Designing an antibody Fv against a Phyllobacteriaceae helix-turn-helix protein

The surface covered by the binder ran across helices, strands and connecting loops of the target, a helix-turn-helix domain-containing protein from Phyllobacteriaceae.

The target sequence was: MTATDPLLKAREVADMLRISIPSLYRRIDDGTIPPPIKLGHLSRWSRADVMAALASAKGREAAHGRSR

The starting antibody Fv was: VH: EVKLVESGGGLVQPGGSLKLSCATSGFTVSSFNMYWVRQNSEKRLEWVAFIRGKDGKIFYADIVKGRFTISRDNAKNTLYLQMSRLKSEDTAMYYCTRYDLKYDPSSNSYYIDNDWGQGTLVTVSA VL: DIQMTQTTSSLSASLGDRVTISCRASQDVDEILNWYQQKPDGTVKLLIFYAEYLNSGVPSRFSGSGSGTDYSLTISNLEQEDIATYFCQQMEDKPYTFGGGTKLEIL

A model of the two together, with the target as the first chain:
Amino acid sequence: MTATDPLLKAREVADMLRISIPSLYRRIDDGTIPPPIKLGHLSRWSRADVMAALASAKGREAAHGRSR
Amino acid sequence: EVKLVESGGGLVQPGGSLKLSCATSGFTVSSFNMYWVRQNSEKRLEWVAFIRGKDGKIFYADIVKGRFTISRDNAKNTLYLQMSRLKSEDTAMYYCTRYDLKYDPSSNSYYIDNDWGQGTLVTVSA
Amino acid sequence: DIQMTQTTSSLSASLGDRVTISCRASQDVDEILNWYQQKPDGTVKLLIFYAEYLNSGVPSRFSGSGSGTDYSLTISNLEQEDIATYFCQQMEDKPYTFGGGTKLEIL
């Protein structure tokens, strides 16, 4: 079975992260989650890009905690 | 108390120009997403323009692009809409609005800071 | 552009009634949908944001629901102050389009 990296709708991203739609847009505004890719009027996210952004955020949190 | 007051509307001939102002108080205009929305005589609402608070990036509806310019004067806490090459279909009540997603940590809840002025009427007529 | 349709342009109901106002999008707006109230004097108030979230200071008799292309606003226990026109708006993509409005009158 070959896995694909499907483009996700805002609801699907929010569900994957177990957060609300308002929380998702707050995380986009503060830079934690990348803004959507536009395909015409459609807003879509790469699952891989969302997960990479979260990994970067976790790295920043871990480094911050160790320096305290 | 948040307040938005539009002014500068009036009667103008096709091809003419007007500059609308939105005097704001109770918040810092440059810190919020600010919009112009218009309502025609059939009561249809139409989004016109948006200036994003965090970076000042500007967006227009295609129907007004190239003819209208949104701007703000942070020292005067005022939003503007410069309109040129006006057409009869631009006749409407013009509202300035703010719309910003906020988080209240004390209640762990989201809300929108949303405010509308009373509007200023623009009539484009031969 | 994403077209927003409110098929019912005018609606009459009695005090205490439960009414439901519908809004349909021409394509999926992923729940980025607002409901506004415009009073007869022209004042506008946001009731519901992101399809289901009650804005601060709005009475709990207002509620929103829907997903995909189909959305609704429900007003329970209708009060005299609810005489208004109700508009949906999508903010999924620019231009941020509105429905044509539903005028609510109390018999």

Every structure and outcome here was predicted by a model, and none was tested experimentally. Binder residues carry the label VH or VL, numbered sequentially along each chain, and all other residues belong to the target.

Candidate 1 made the replacements VH Tyr110Asp + VL Asp28Glu, in CDR-H3 and CDR-L1. The starting design had no reliable placement, so the old contacts were unknown. The pair was predicted to render the binder far more potent, and this became the current lead. VH Asp110 rested against Pro22 and formed a salt bridge with Arg26, while VL Glu28 paired with Lys9. Complementary charges probably anchored the binder, though neither replacement was tried alone.

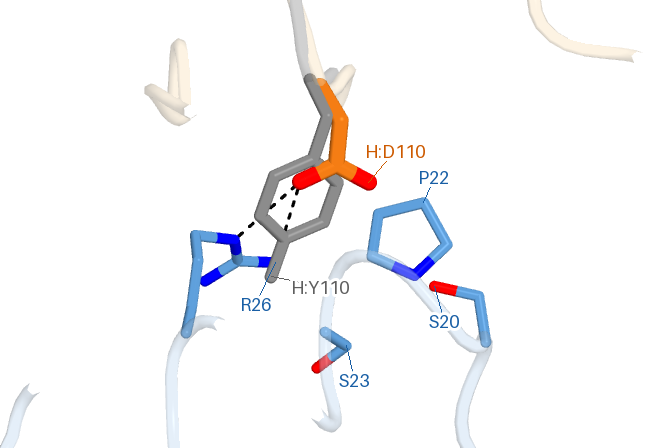
VH Tyr110Asp is shown near Pro22 and Arg26, with the old side chain gray, the new one orange and target residues blue. Here and below, any dashes link polar atoms that lie close in one sampled model; some don't hold up in repeat predictions, and the text doesn't count them.

Candidate 2 was VL Glu31Asn + VL Asp93Asn. VL Glu31 had paired with Arg11 and touched Ile21, while VL Asp93, in CDR-L3, had paired with Lys38 and both packed against and hydrogen-bonded to His41. With these replacements, predicted binding weakened. VL Asn31 only grazed Ile21, and VL Asn93 offered hydrogen bonds to Lys38 and the His41 backbone. Neutral amides apparently could not make up for the lost salt bridges.

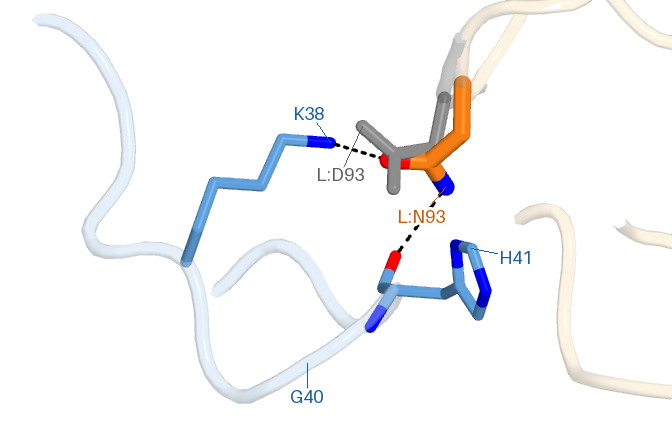
VL Asp93Asn is shown with Lys38 and His41.

Candidate 3 combined VL Glu31Arg + VL Tyr50Arg. The glutamate had bridged to Arg11, and the CDR-L2 tyrosine had lain against Ile21, Pro22 and Tyr25. Afterwards, the modelled binder held on far more loosely than the current lead, in a different pose. VL Arg31 found no stable partner, and VL Arg50 hydrogen-bonded to the backbone of Leu17 and Arg18, close to the latter's positive charge. Repulsion and lost nonpolar packing could both have contributed.

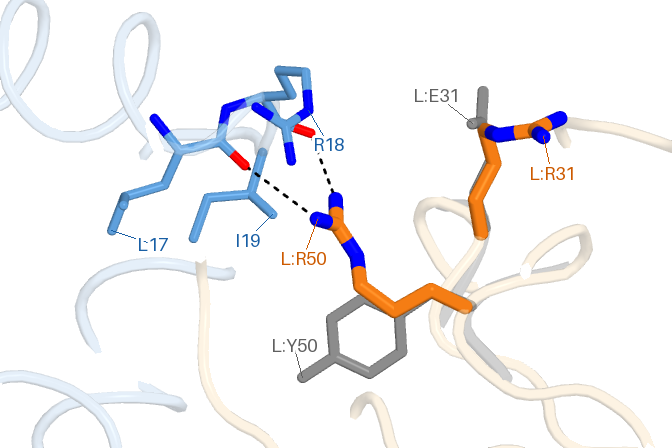
VL Tyr50Arg + VL Glu31Arg are shown near Leu17, Arg18 and Ile19, with the old binder laid onto the new pose.

Candidate 4 was VL Asp93Gln, changing only the aspartate that engaged Lys38 and His41. This was predicted to make the binder far less potent. The glutamine still leaned on His41 but made neither polar contact. Next door, VL Glu92 lost hydrogen bonds to Lys38 and the Ser43 backbone, suggesting that the short acid had also helped seat the loop against the target's strands.

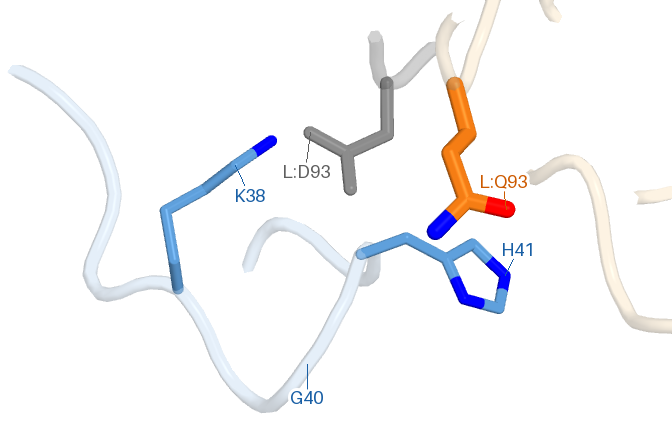
VL Asp93Gln is shown beside Lys38 and His41.

Candidate 5 brought VH Asp110Glu + VL Tyr50Ile. The aspartate had contacted Pro22 and Arg26, and the tyrosine Ile21, Pro22 and Tyr25. With this pair, computed binding improved, and it became the current lead. VH Glu110 kept the salt bridge while packing against Pro22, Ser23 and Arg26. VL Ile50 covered Ile21 and Pro22 but not Tyr25. Either the acid's longer reach or the branched side chain's fit could have helped.

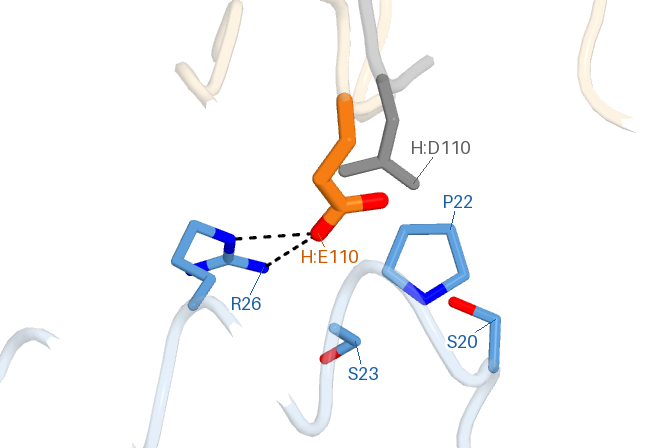
VH Asp110Glu is shown with Pro22, Ser23 and Arg26.

Candidate 6 was VH Glu110Tyr + VL Glu92His. VH Glu110 had paired with Arg26, while VL Glu92 had hydrogen-bonded to Ser43 and, through its backbone, to Lys38. After these replacements, the predicted grip was far looser than the current lead's, and no dependable pose emerged. Losing two acids opposite a basic surface was a plausible cause, but their shares could not be separated.

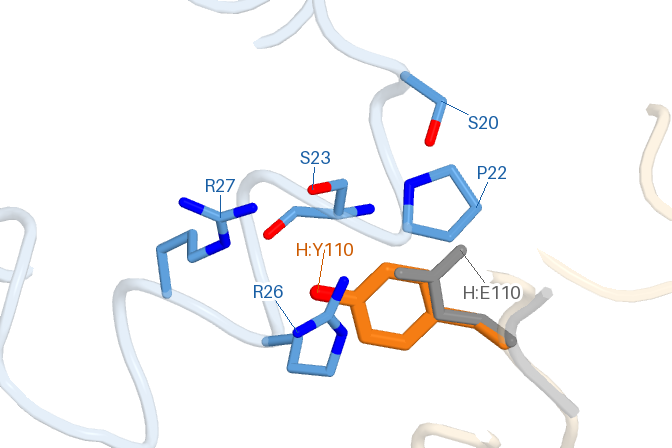
VH Glu110Tyr is shown near Pro22, Ser23 and Arg26, with the variant laid onto the earlier design's pose.

Candidate 7 was VL Phe49Met, at a framework residue that had rested on Pro22. The model suggested a far less potent binder and could not place it with confidence. Aromatic rings stack well against proline, and flexible methionine may have been a poor substitute, although no new contacts were available to confirm this.

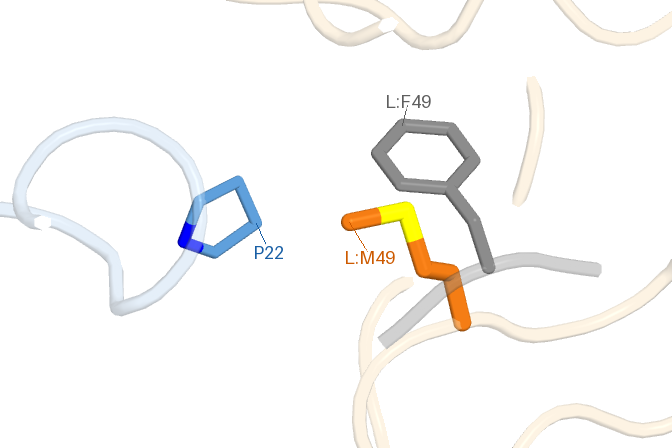
VL Phe49Met is shown with Pro22.

Candidate 8 joined VH Leu101Phe + VL Glu31Asp. The CDR-H3 leucine had packed against Pro22, Tyr25 and Arg26, and the glutamate had reached Arg11 and Ile21. With both replaced, predicted binding held about steady, so the current lead stayed. VH Phe101 covered the same residues, and VL Asp31 kept the salt bridge without touching Ile21. Preserving nonpolar bulk at one position and charge at the other seemed sufficient.

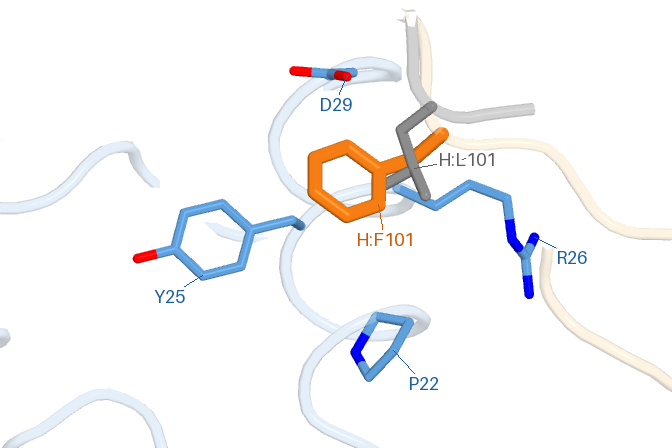
VH Leu101Phe is shown among Pro22, Tyr25 and Arg26.

Candidate 9 was VH Glu110Gln + VL Ile50Val, altering the partner of Arg26 and a residue covering Ile21 and Pro22. The resulting binder was expected to hold on far more loosely than the current lead. VH Gln110 hydrogen-bonded to Ser23 and Arg26 but formed no salt bridge, while VL Val50 touched the same residues as before. The missing charge was the more visible explanation, though valine's smaller size may also have mattered.

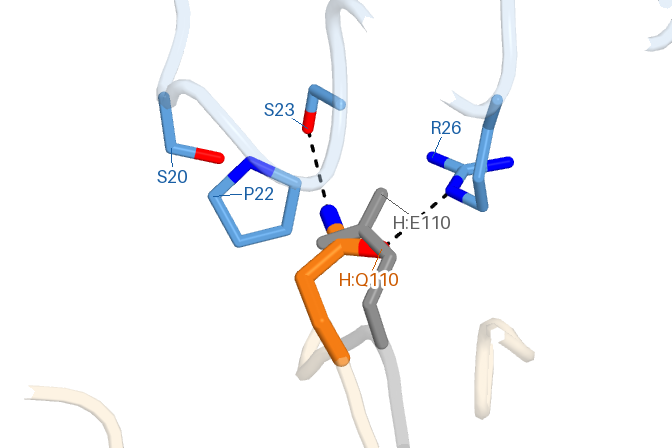
VH Glu110Gln is shown with Pro22, Ser23 and Arg26.

Candidate 10 was VL Lys94Gln, where the CDR-L3 lysine had only brushed His41. This left the binder about equally potent in the prediction, and it was not carried forward. The glutamine made no lasting contact, so the position probably lay too far out to matter much.

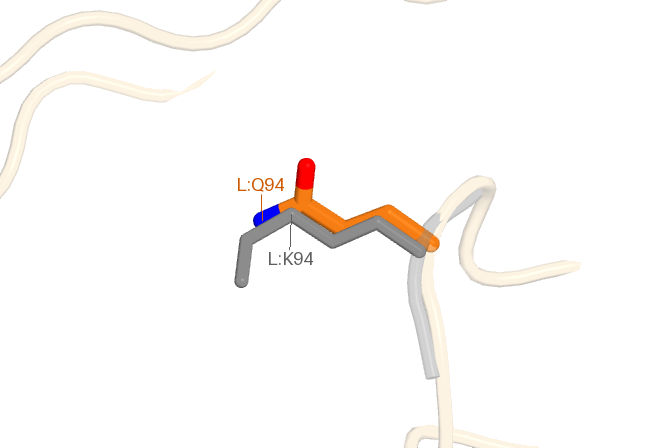
VL Lys94Gln is shown with no target residue close enough to be drawn.

Candidate 11 paired VH Leu101Arg + VL Asp93Glu. The leucine had lain across Pro22, Tyr25 and Arg26, and the aspartate had engaged Lys38 and His41. With these changes, modelled binding weakened. VH Arg101 gained a salt bridge to Asp29 but kept only Tyr25 of its packing partners. VL Glu93 held His41 yet missed Lys38, and VL Glu92 lost its backbone bond there. Side-chain length therefore seemed to matter at VL 93 as well as charge, although the lost VH packing could also explain the decline.

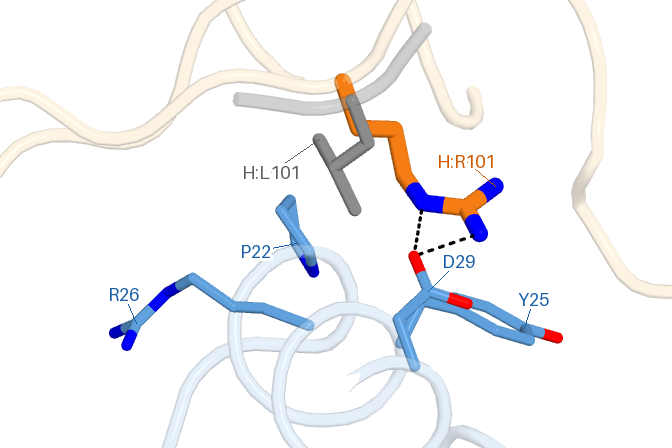
VH Leu101Arg is shown with Pro22, Tyr25, Arg26 and Asp29.

Candidate 12 was VH Glu110Asn + VL Asp93Ser, replacing the acids paired with Arg26 and Lys38. Afterwards, the binder was predicted to hold on far more loosely than the current lead, and its pose shifted. VH Asn110 hydrogen-bonded to Ser23 and Arg26, and VL Ser93 to His41. Both salt bridges were gone, and neutral hydrogen bonds again appeared inadequate.

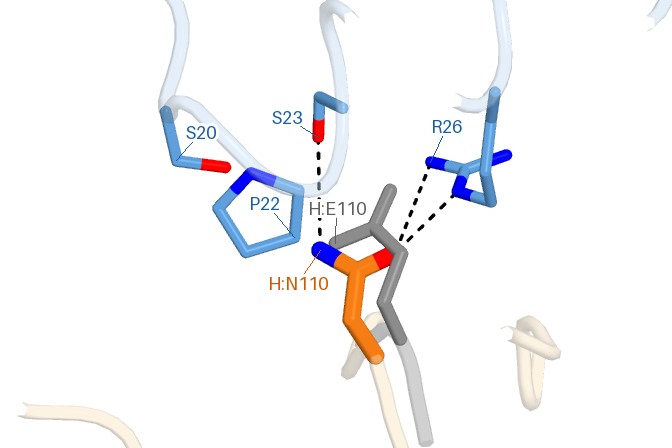
VH Glu110Asn is shown near Pro22, Ser23 and Arg26.

Candidate 13 was VL Gln27Ser, at a CDR-L1 residue that had packed against His41. This was predicted to render the binder more potent, and it became the current lead. The serine scarcely reached His41, but neighbouring VL Glu28 gained a salt bridge with Arg44. The smaller side chain may have let the loop settle where that acid could reach a second partner.

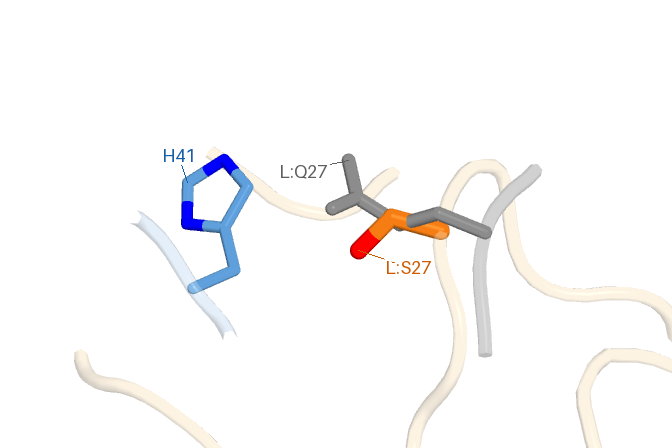
VL Gln27Ser is shown beside His41.

Candidate 14 was VL Asp93Lys, reversing the charge that had faced Lys38 and His41. With it, computed binding weakened greatly. The lysine kept only packing against His41, while VL Glu28 lost Arg44 and VL Glu92 lost its backbone bond to Lys38. New contacts elsewhere, including a salt bridge from VH Lys54 to Asp29, evidently did not compensate. As with the other replacements here, losing the Lys38 salt bridge was the likely cost.

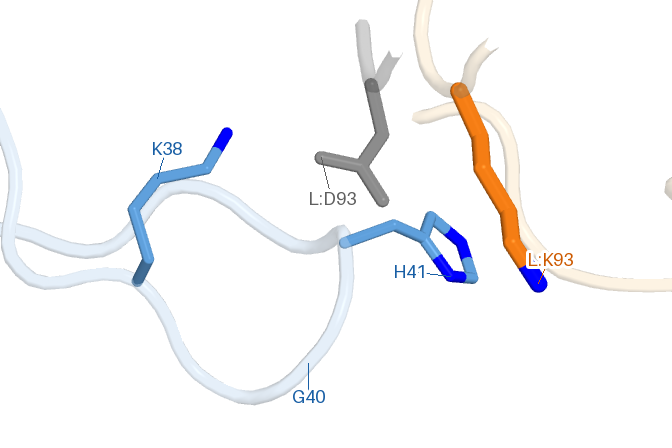
VL Asp93Lys is shown with Lys38 and His41.

Candidate 15 combined VH Lys102Gly + VL Ile50Val. The CDR-H3 lysine had just skimmed Arg26, and the isoleucine had covered Ile21 and Pro22. After the change, the modelled hold was far looser than the current lead's. VH Gly102 made a backbone hydrogen bond to Arg26 and VL Val50 kept both contacts, but VH Leu101 lost its packing against Tyr25 and Arg26. Glycine may have loosened the loop, although valine, never tried alone, had now appeared in two large predicted losses.

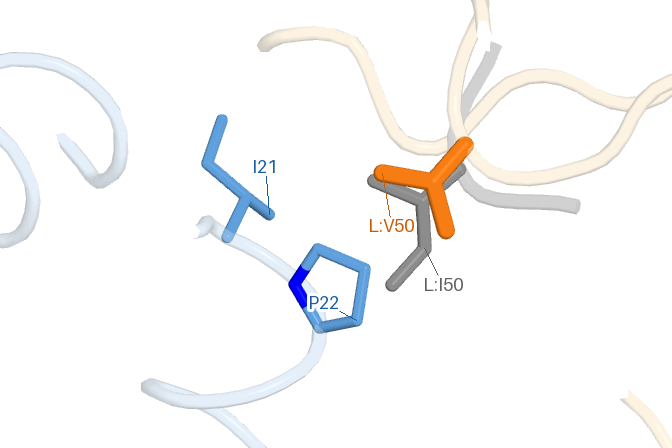
VL Ile50Val is shown with Ile21 and Pro22.

Candidate 16 was VH Ser109Glu + VH Glu110Asp. The serine had made no persistent contact, while the glutamate had touched Pro22 and Ser23 and paired with Arg26. Predicted potency was about equal to the current lead's, which was retained. VH Glu109 found no partner, and VH Asp110 kept Pro22 and the salt bridge. Charge thus seemed more important than length at VH 110.

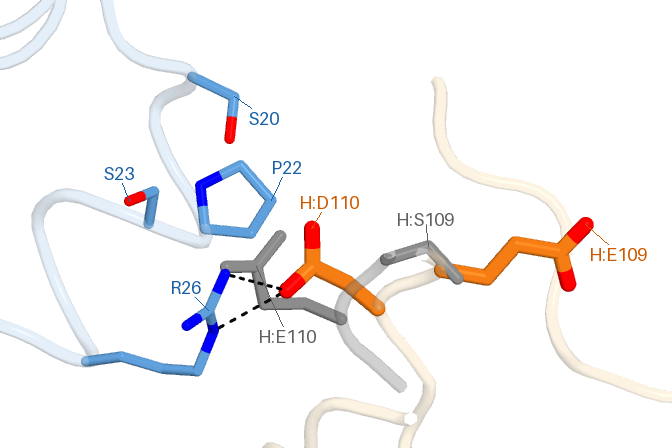
VH Glu110Asp + VH Ser109Glu are shown near Pro22, Ser23 and Arg26.

The best design overall was candidate 13, which differed from the start by VH Tyr110Glu + VL Gln27Ser + VL Asp28Glu + VL Tyr50Ile. It was predicted to bind far better than the start, with moderate confidence in the modelled interface.

Its sequence was: VH: EVKLVESGGGLVQPGGSLKLSCATSGFTVSSFNMYWVRQNSEKRLEWVAFIRGKDGKIFYADIVKGRFTISRDNAKNTLYLQMSRLKSEDTAMYYCTRYDLKYDPSSNSEYIDNDWGQGTLVTVSA VL: DIQMTQTTSSLSASLGDRVTISCRASSEVDEILNWYQQKPDGTVKLLIFIAEYLNSGVPSRFSGSGSGTDYSLTISNLEQEDIATYFCQQMEDKPYTFGGGTKLEIL

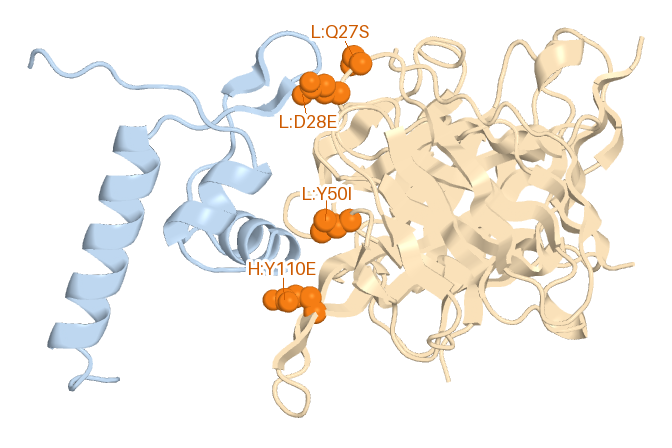
The whole final complex is shown with the target pale blue, the binder pale orange and side chains differing from the start as orange spheres.

Taken together, the predictions favored acids facing the target's basic residues, around a nonpolar patch at Ile21, Pro22 and Tyr25. They favored aspartate specifically at VL 93 for Lys38 and His41, and either acid at VH 110 for Arg26 and at VL 31 for Arg11. VL Glu28 reached both Lys9 and Arg44 when a small serine sat beside it. VL Asp30 and VL Glu52 added salt bridges to Arg44 and Arg11 but were never varied, and VL Glu92 supplied hydrogen bonds to Lys38 and Ser43.

On the nonpolar patch, the predictions favored phenylalanine at VL 49, isoleucine at VL 50, and leucine or phenylalanine at VH 101. The clearest things to avoid were neutralizing or reversing the charge of VL Asp93 and giving up the ring of VL Phe49. On the less certain evidence of paired replacements, the predictions also disfavored neutral residues at VH 110 or VL 31, arginine at VL 31, VL 50 or VH 101, histidine at VL 92, valine at VL 50 and glycine at VH 102.